A lysine on one of the target's helices forms a salt bridge with an aspartate in CDR3 of the starting binder, a 113-residue nanobody. The target is a DUF2384 domain-containing protein from Lacihabitans, and the sequence here may be a single domain of it. All structures and binding outcomes below are computed predictions, not measurements.

Target: MGLFVVEDVQYTYGSTPKERSVLDIIKSVREGMKYDSFANLSLKMPFTISEWSSFLHVSERTMLRYKNDNLSFDAAQTDKIYQLSMIYEKGLSVFGEKVYFDIWLNTQNVALGGLKPKELLDNSFGLGLVSDELIRIEHGVLA

Starting nanobody: QVQLVESGGGLVQPGRSLRLSCAASGYPVSFFTMAWYRQAPGKQRELVASITSGGRTNYADSVKGRFTISRDNGKNTVYLQMNSLKPEDTAVYYCNVELLDYWGQGTQVTVSS

Residues are numbered sequentially along each chain, not by an antibody scheme. The lysine is target K44, in a mostly helical site. CDR3 lies against target N40 to M45 and S85 to E89, while CDR1 reaches target I25, S28 and Y82 to E89. Each variant carries mutations in the nanobody and is compared with the working design, the best one so far.

We begin with D101N, at the CDR3 aspartate that touches target N40 and pairs with K44. The variant ranks worse, and its position on the target cannot be predicted reliably. Asparagine keeps the size of aspartate but drops the charge, so the lost salt bridge is the likely cause.

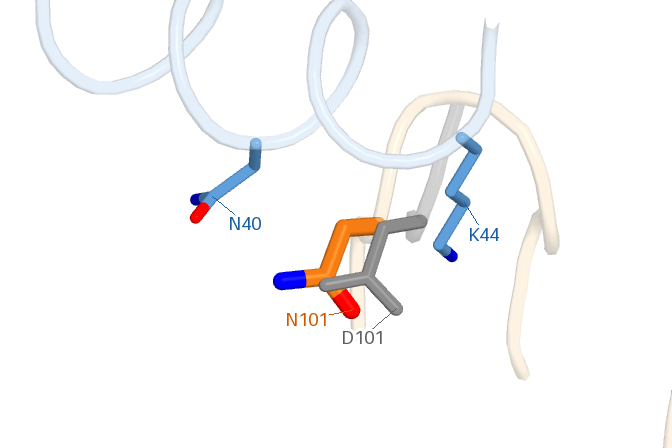
D101N beside target N40 and K44, with the old side chain gray, the new one orange and target residues blue. Each close-up shows one of several predicted models, with close polar atoms joined by dashes; a bond that most other predictions lack is treated as absent in the text.

P28L/T52L changes two loops. In CDR1, P28 rests on target I25, while T52 in CDR2 has no lasting contact. This variant ranks better and becomes the working design. L28 reaches target K18, V22 and I25, and L52 meets S93. The nanobody shifts, gaining hydrogen bonds from S53 and G54 to target E89 and S93 but losing the one from G26 to target S28. The leucines probably bury more surface, though neither can be credited alone.

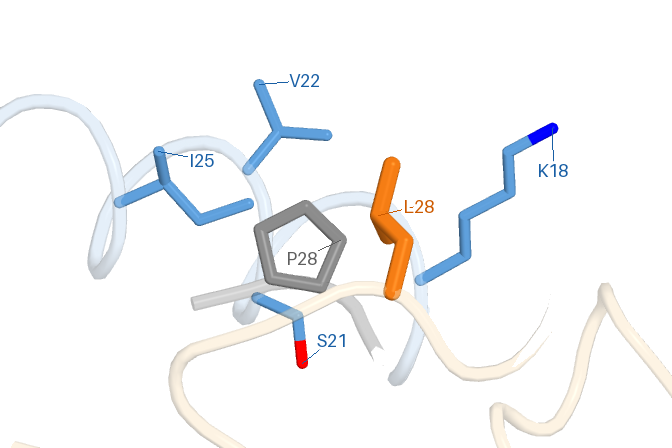
P28L with target K18, S21, V22 and I25.

Next comes S53D, at the CDR2 serine now hydrogen-bonded to the backbone of target E89. It ranks far worse, with no dependable binding geometry. A serine hydroxyl can donate a hydrogen bond to a backbone carbonyl. Aspartate cannot, and its charge may also repel the glutamate.

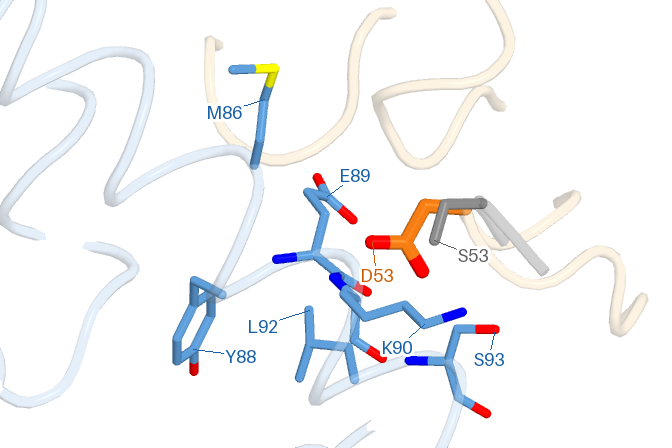
S53D laid onto the earlier design's pose, near target Y88, E89, K90 and S93.

In CDR3, E98 uses its backbone to hydrogen-bond with target K44. E98W ranks better and is carried forward. The tryptophan keeps that bond and adds side-chain contact with target K44, Y88 and L92. Its broad ring probably covers nonpolar surface, including the lysine's hydrocarbon stem, that glutamate left unused.

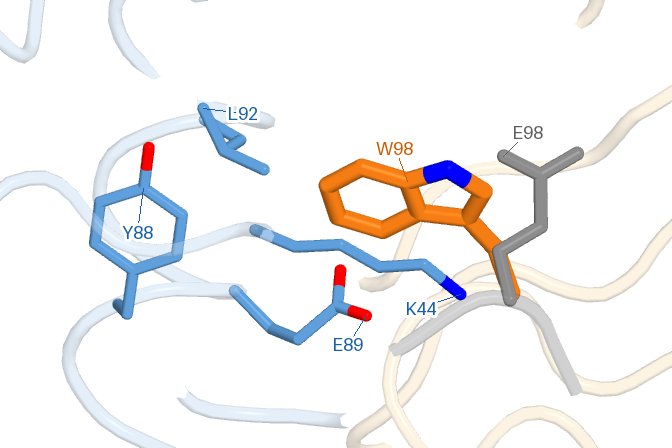
E98W with target K44, Y88, E89 and L92.

G26S adds a side chain to a CDR1 glycine that only grazes target S21, D24 and I25. The result ranks better, so the working design takes on the serine. S26 hydrogen-bonds to target D24, and the nanobody resettles with Y27 against target R20 and S21. Some contacts go, including the S53 bond to target E89, but the closer CDR1 fit appears to outweigh them.

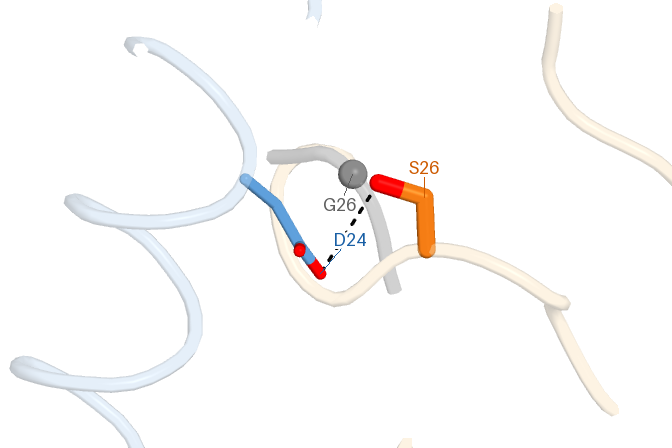
G26S with target D24.

D101Y returns to the aspartate, still touching target N40 and paired with K44. This variant ranks far worse and cannot be placed with confidence. Like asparagine, tyrosine removes the negative charge, and its bulk may add a clash.

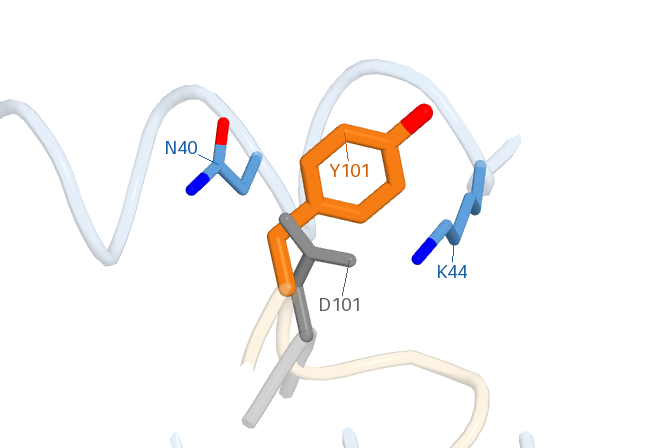
D101Y laid onto the earlier design's pose, beside target N40 and K44.

L52 in CDR2 now lies against target L92 and S93. With L52R the ranking is about the same, and leucine stays. Arginine touches the same residues, although nanobody R56 loses contact with target G96. Its long stem can probably stand in for leucine.

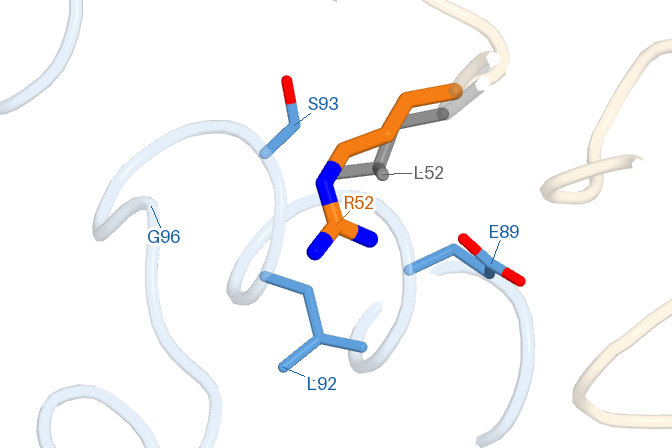
L52R with target E89, L92, S93 and G96.

F31R/L99S alters F31 in CDR1, which covers target S21, V22, I25 and M86, and L99 in CDR3, which nestles among target L41, K44, M45 and S85. The pair ranks far worse, leaving no trustworthy model of the complex. Both mutations put polar groups on largely nonpolar patches, and either could be responsible.

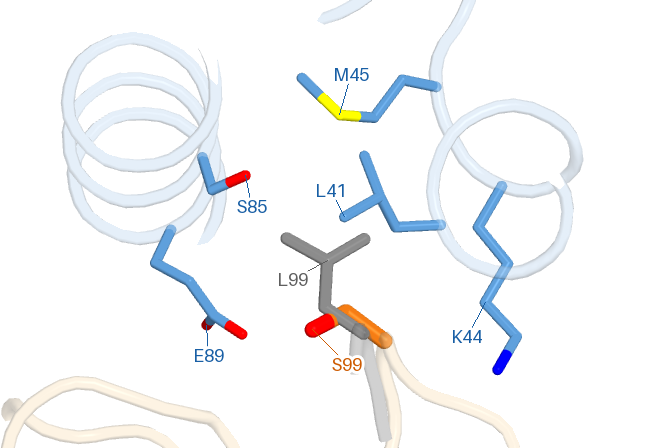
L99S laid onto the earlier design's pose, among target L41, K44, M45 and S85.

L100Y enlarges a CDR3 residue that only brushes target L41. The ranking hardly moves, and the mutation is not kept. Yet tyrosine contacts target M33, L41, Y82 and S85 and makes hydrogen bonds with N40 and S85, while L99 loses touch with target K44. The contacts do not explain the lack of gain, a reminder that a busier interface need not rank better.

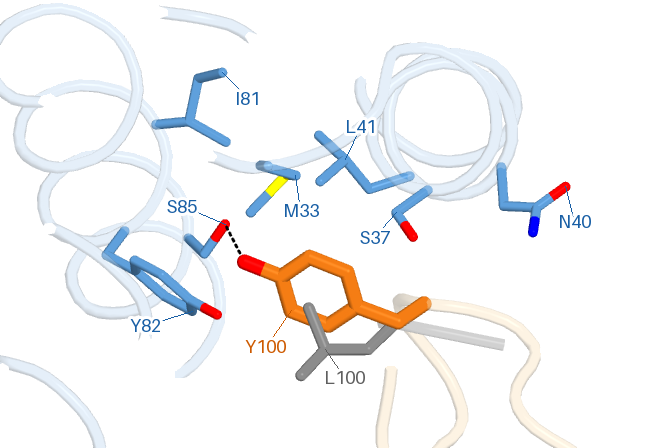
L100Y with target M33, N40, L41, Y82 and S85.

T33 in CDR1 hydrogen-bonds to target E89 through both backbone and side chain. T33R/L99Q replaces it along with the leucine beside target L41 and M45. The variant ranks far worse, and no reliable pose emerges. Arginine might seem a natural partner for glutamate, but it may be too long here, or glutamine too polar for the leucine's patch.

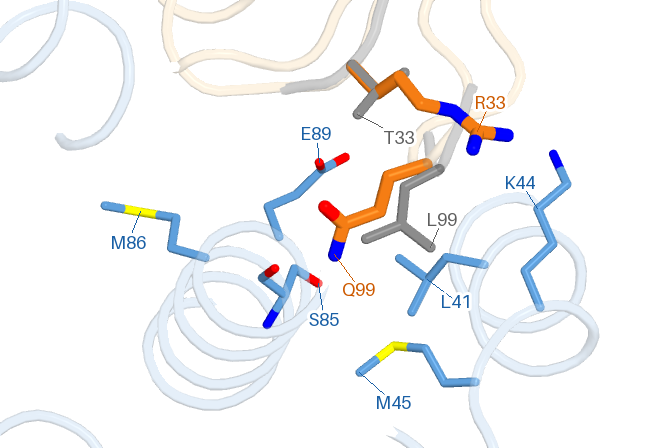
L99Q and T33R laid onto the earlier design's pose, with target L41, M45, S85 and E89.

F31Y adds a hydroxyl to the ring over target S21, V22, I25 and M86. It ranks level with the working design, which keeps phenylalanine. Y31 retains most of that packing and hydrogen-bonds to target S21, but nanobody Y27 and S30 lose their own bonds to that serine. The exchange seems to cancel out.

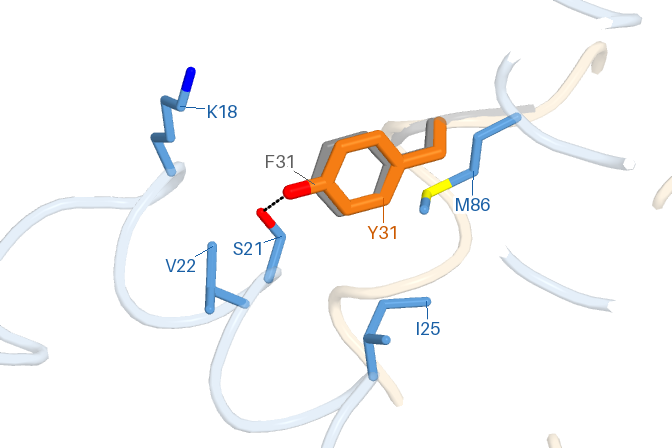
F31Y with target S21, V22, I25 and M86.

Y27 in CDR1 leans on target R20 and S21, and its backbone bonds to S21 and D24. Y27W leaves the ranking essentially unchanged and is set aside. Tryptophan preserves these interactions and also touches target D24. Backbone bonds need no particular side chain, which may be why either ring serves.

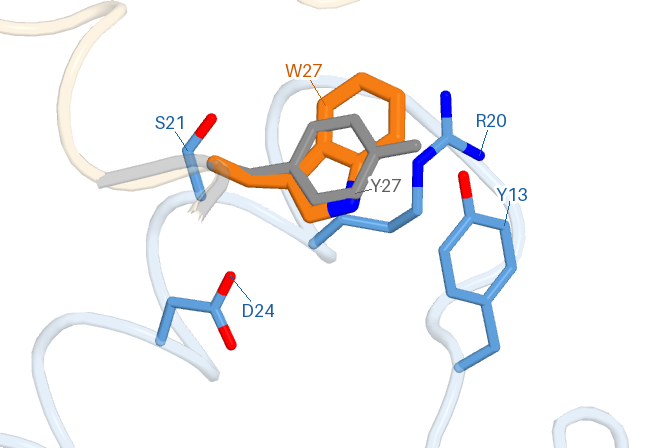
Y27W with target Y13, R20, S21 and D24.

G54I puts a branched side chain on a CDR2 glycine that skims target S93. Its rank is much the same, so glycine remains. Isoleucine also only skims the serine, with small gains and losses elsewhere. It apparently finds little to bury.

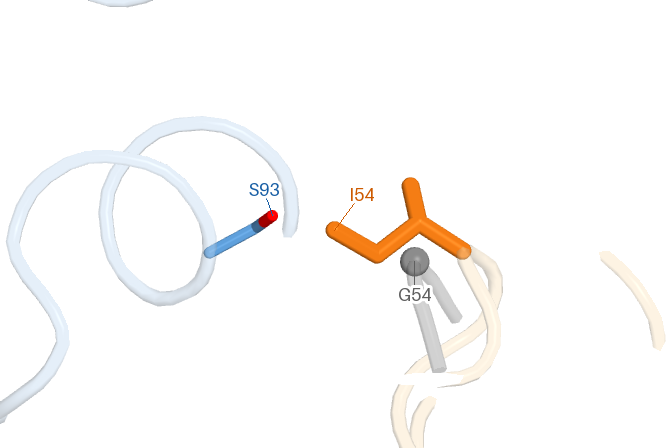
G54I with target S93.

T33S/L99N changes the threonine bonded to target E89 and the leucine among target L41, K44, M45 and S85. This combination ranks far worse, with the placement uncertain. Serine keeps a hydroxyl, so suspicion falls more on the polar asparagine, although the mutations are not tested apart.

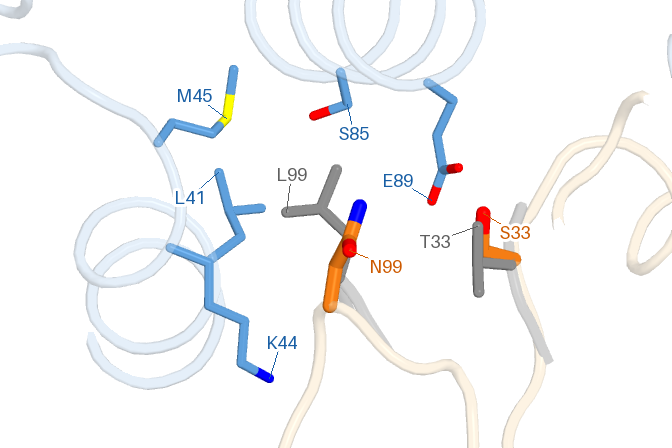
L99N and T33S laid onto the earlier design's pose, with target L41, M45, S85 and E89.

S26R/F31Y replaces the serine bonded to target D24 and the ring over target I25 and M86. The variant ranks worse. R26 touches target D24 without the hydrogen bond and forms a salt bridge with target E31. Y31 still covers target S21, I25 and M86, but L52 pulls away from target L92 and S93. Since F31Y alone is neutral, the arginine is the likelier cause, despite its new charge pair.

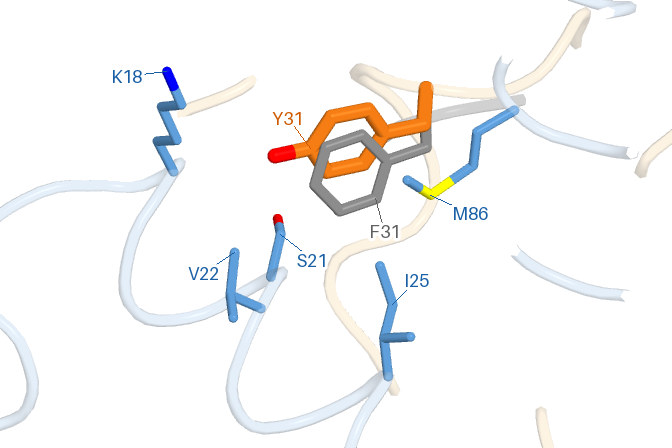
F31Y with target K18, S21, V22, I25 and M86.

W98M/D101N alters both the tryptophan lying on target K44, L92 and K98 and the aspartate paired with K44. It ranks far worse and yields no convincing pose. D101N was already harmful alone. Losing the broad ring may compound that, but the methionine's share is unknown.

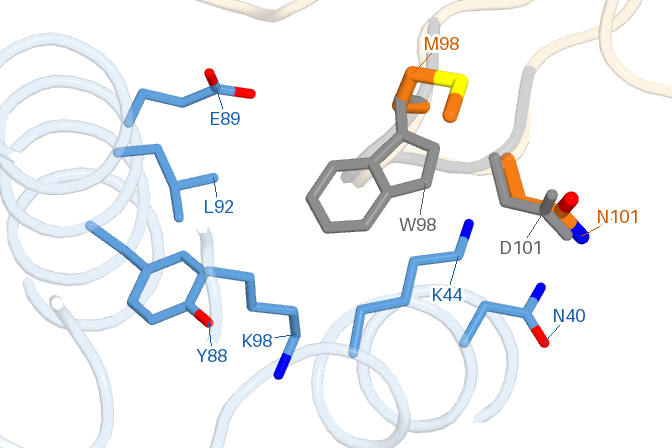
W98M and D101N laid onto the earlier design's pose, with target N40, K44, L92 and K98.

L28Y/L99R swaps the CDR1 leucine on target D24 and I25 and the CDR3 leucine beside target L41, K44 and M45. Together they rank far worse, and the complex cannot be modelled confidently. Arginine would bring positive charge near target K44, while tyrosine may crowd CDR1. Either could account for the result.

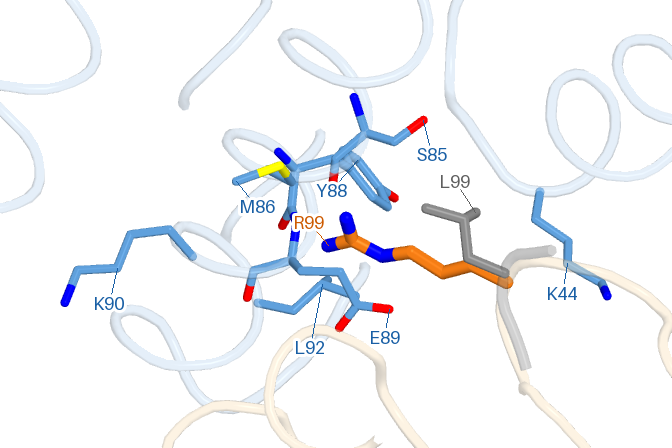
L99R laid onto the earlier design's pose, near target K44, S85, Y88 and E89.

L28T/F31I changes the leucine on target D24 and I25 and the ring spanning target S21, V22, I25 and M86. The variant ranks worse. T28 keeps the leucine's partners, but I31 reaches only target M86, and Y27 and S30 lose their bonds to target S21. The missing ring is a plausible cause, though the threonine may contribute.

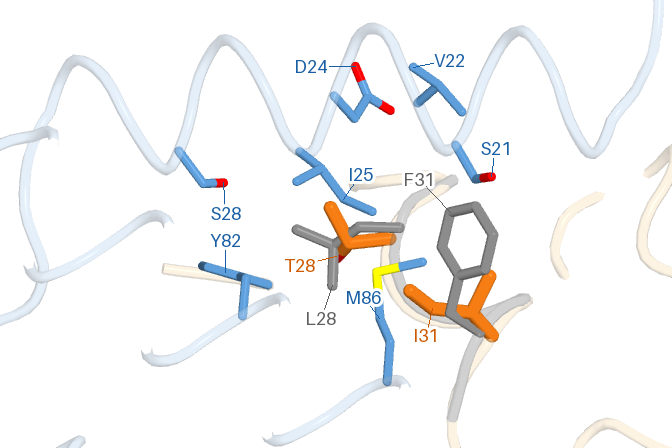
F31I and L28T with target S21, V22, D24, I25 and M86.

The best design overall carries G26S/P28L/T52L/E98W. It ranks far better than the starting nanobody, and its interface is predicted with confidence.

Final nanobody: QVQLVESGGGLVQPGRSLRLSCAASSYLVSFFTMAWYRQAPGKQRELVASILSGGRTNYADSVKGRFTISRDNGKNTVYLQMNSLKPEDTAVYYCNVWLLDYWGQGTQVTVSS

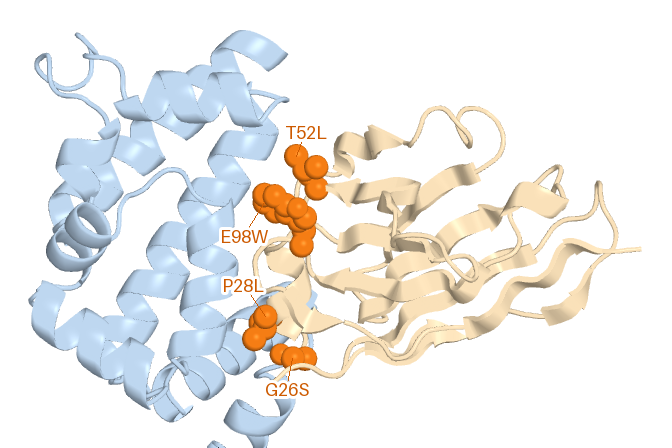
The final complex, with the target pale blue, the nanobody pale orange and the side chains that differ from the start as orange spheres.

Against this target, the predictions favor a CDR3 built around target K44, with aspartate at nanobody position 101 to pair with its charge and tryptophan at 98 to cover its stem and target L92. Leucine at 99 suits the patch at target L41 and M45. Every variant with a polar or charged residue there ranks far worse, though each also carries another mutation.

In CDR1, they favor serine at 26 to bond with target D24, and phenylalanine or tyrosine at 31 over target I25 and M86. Tyrosine or tryptophan serves at 27. Leucine at 28 and the threonine at 33 that bonds to target E89 are worth keeping, although neither position is tested alone. Positions 52, 54 and 100 tolerate the larger side chains tried, without predicted gain. The changes to avoid are removing the charge at 101, placing an acid at 53 beside target E89, and probably putting arginine at 26 or giving up the ring at 31.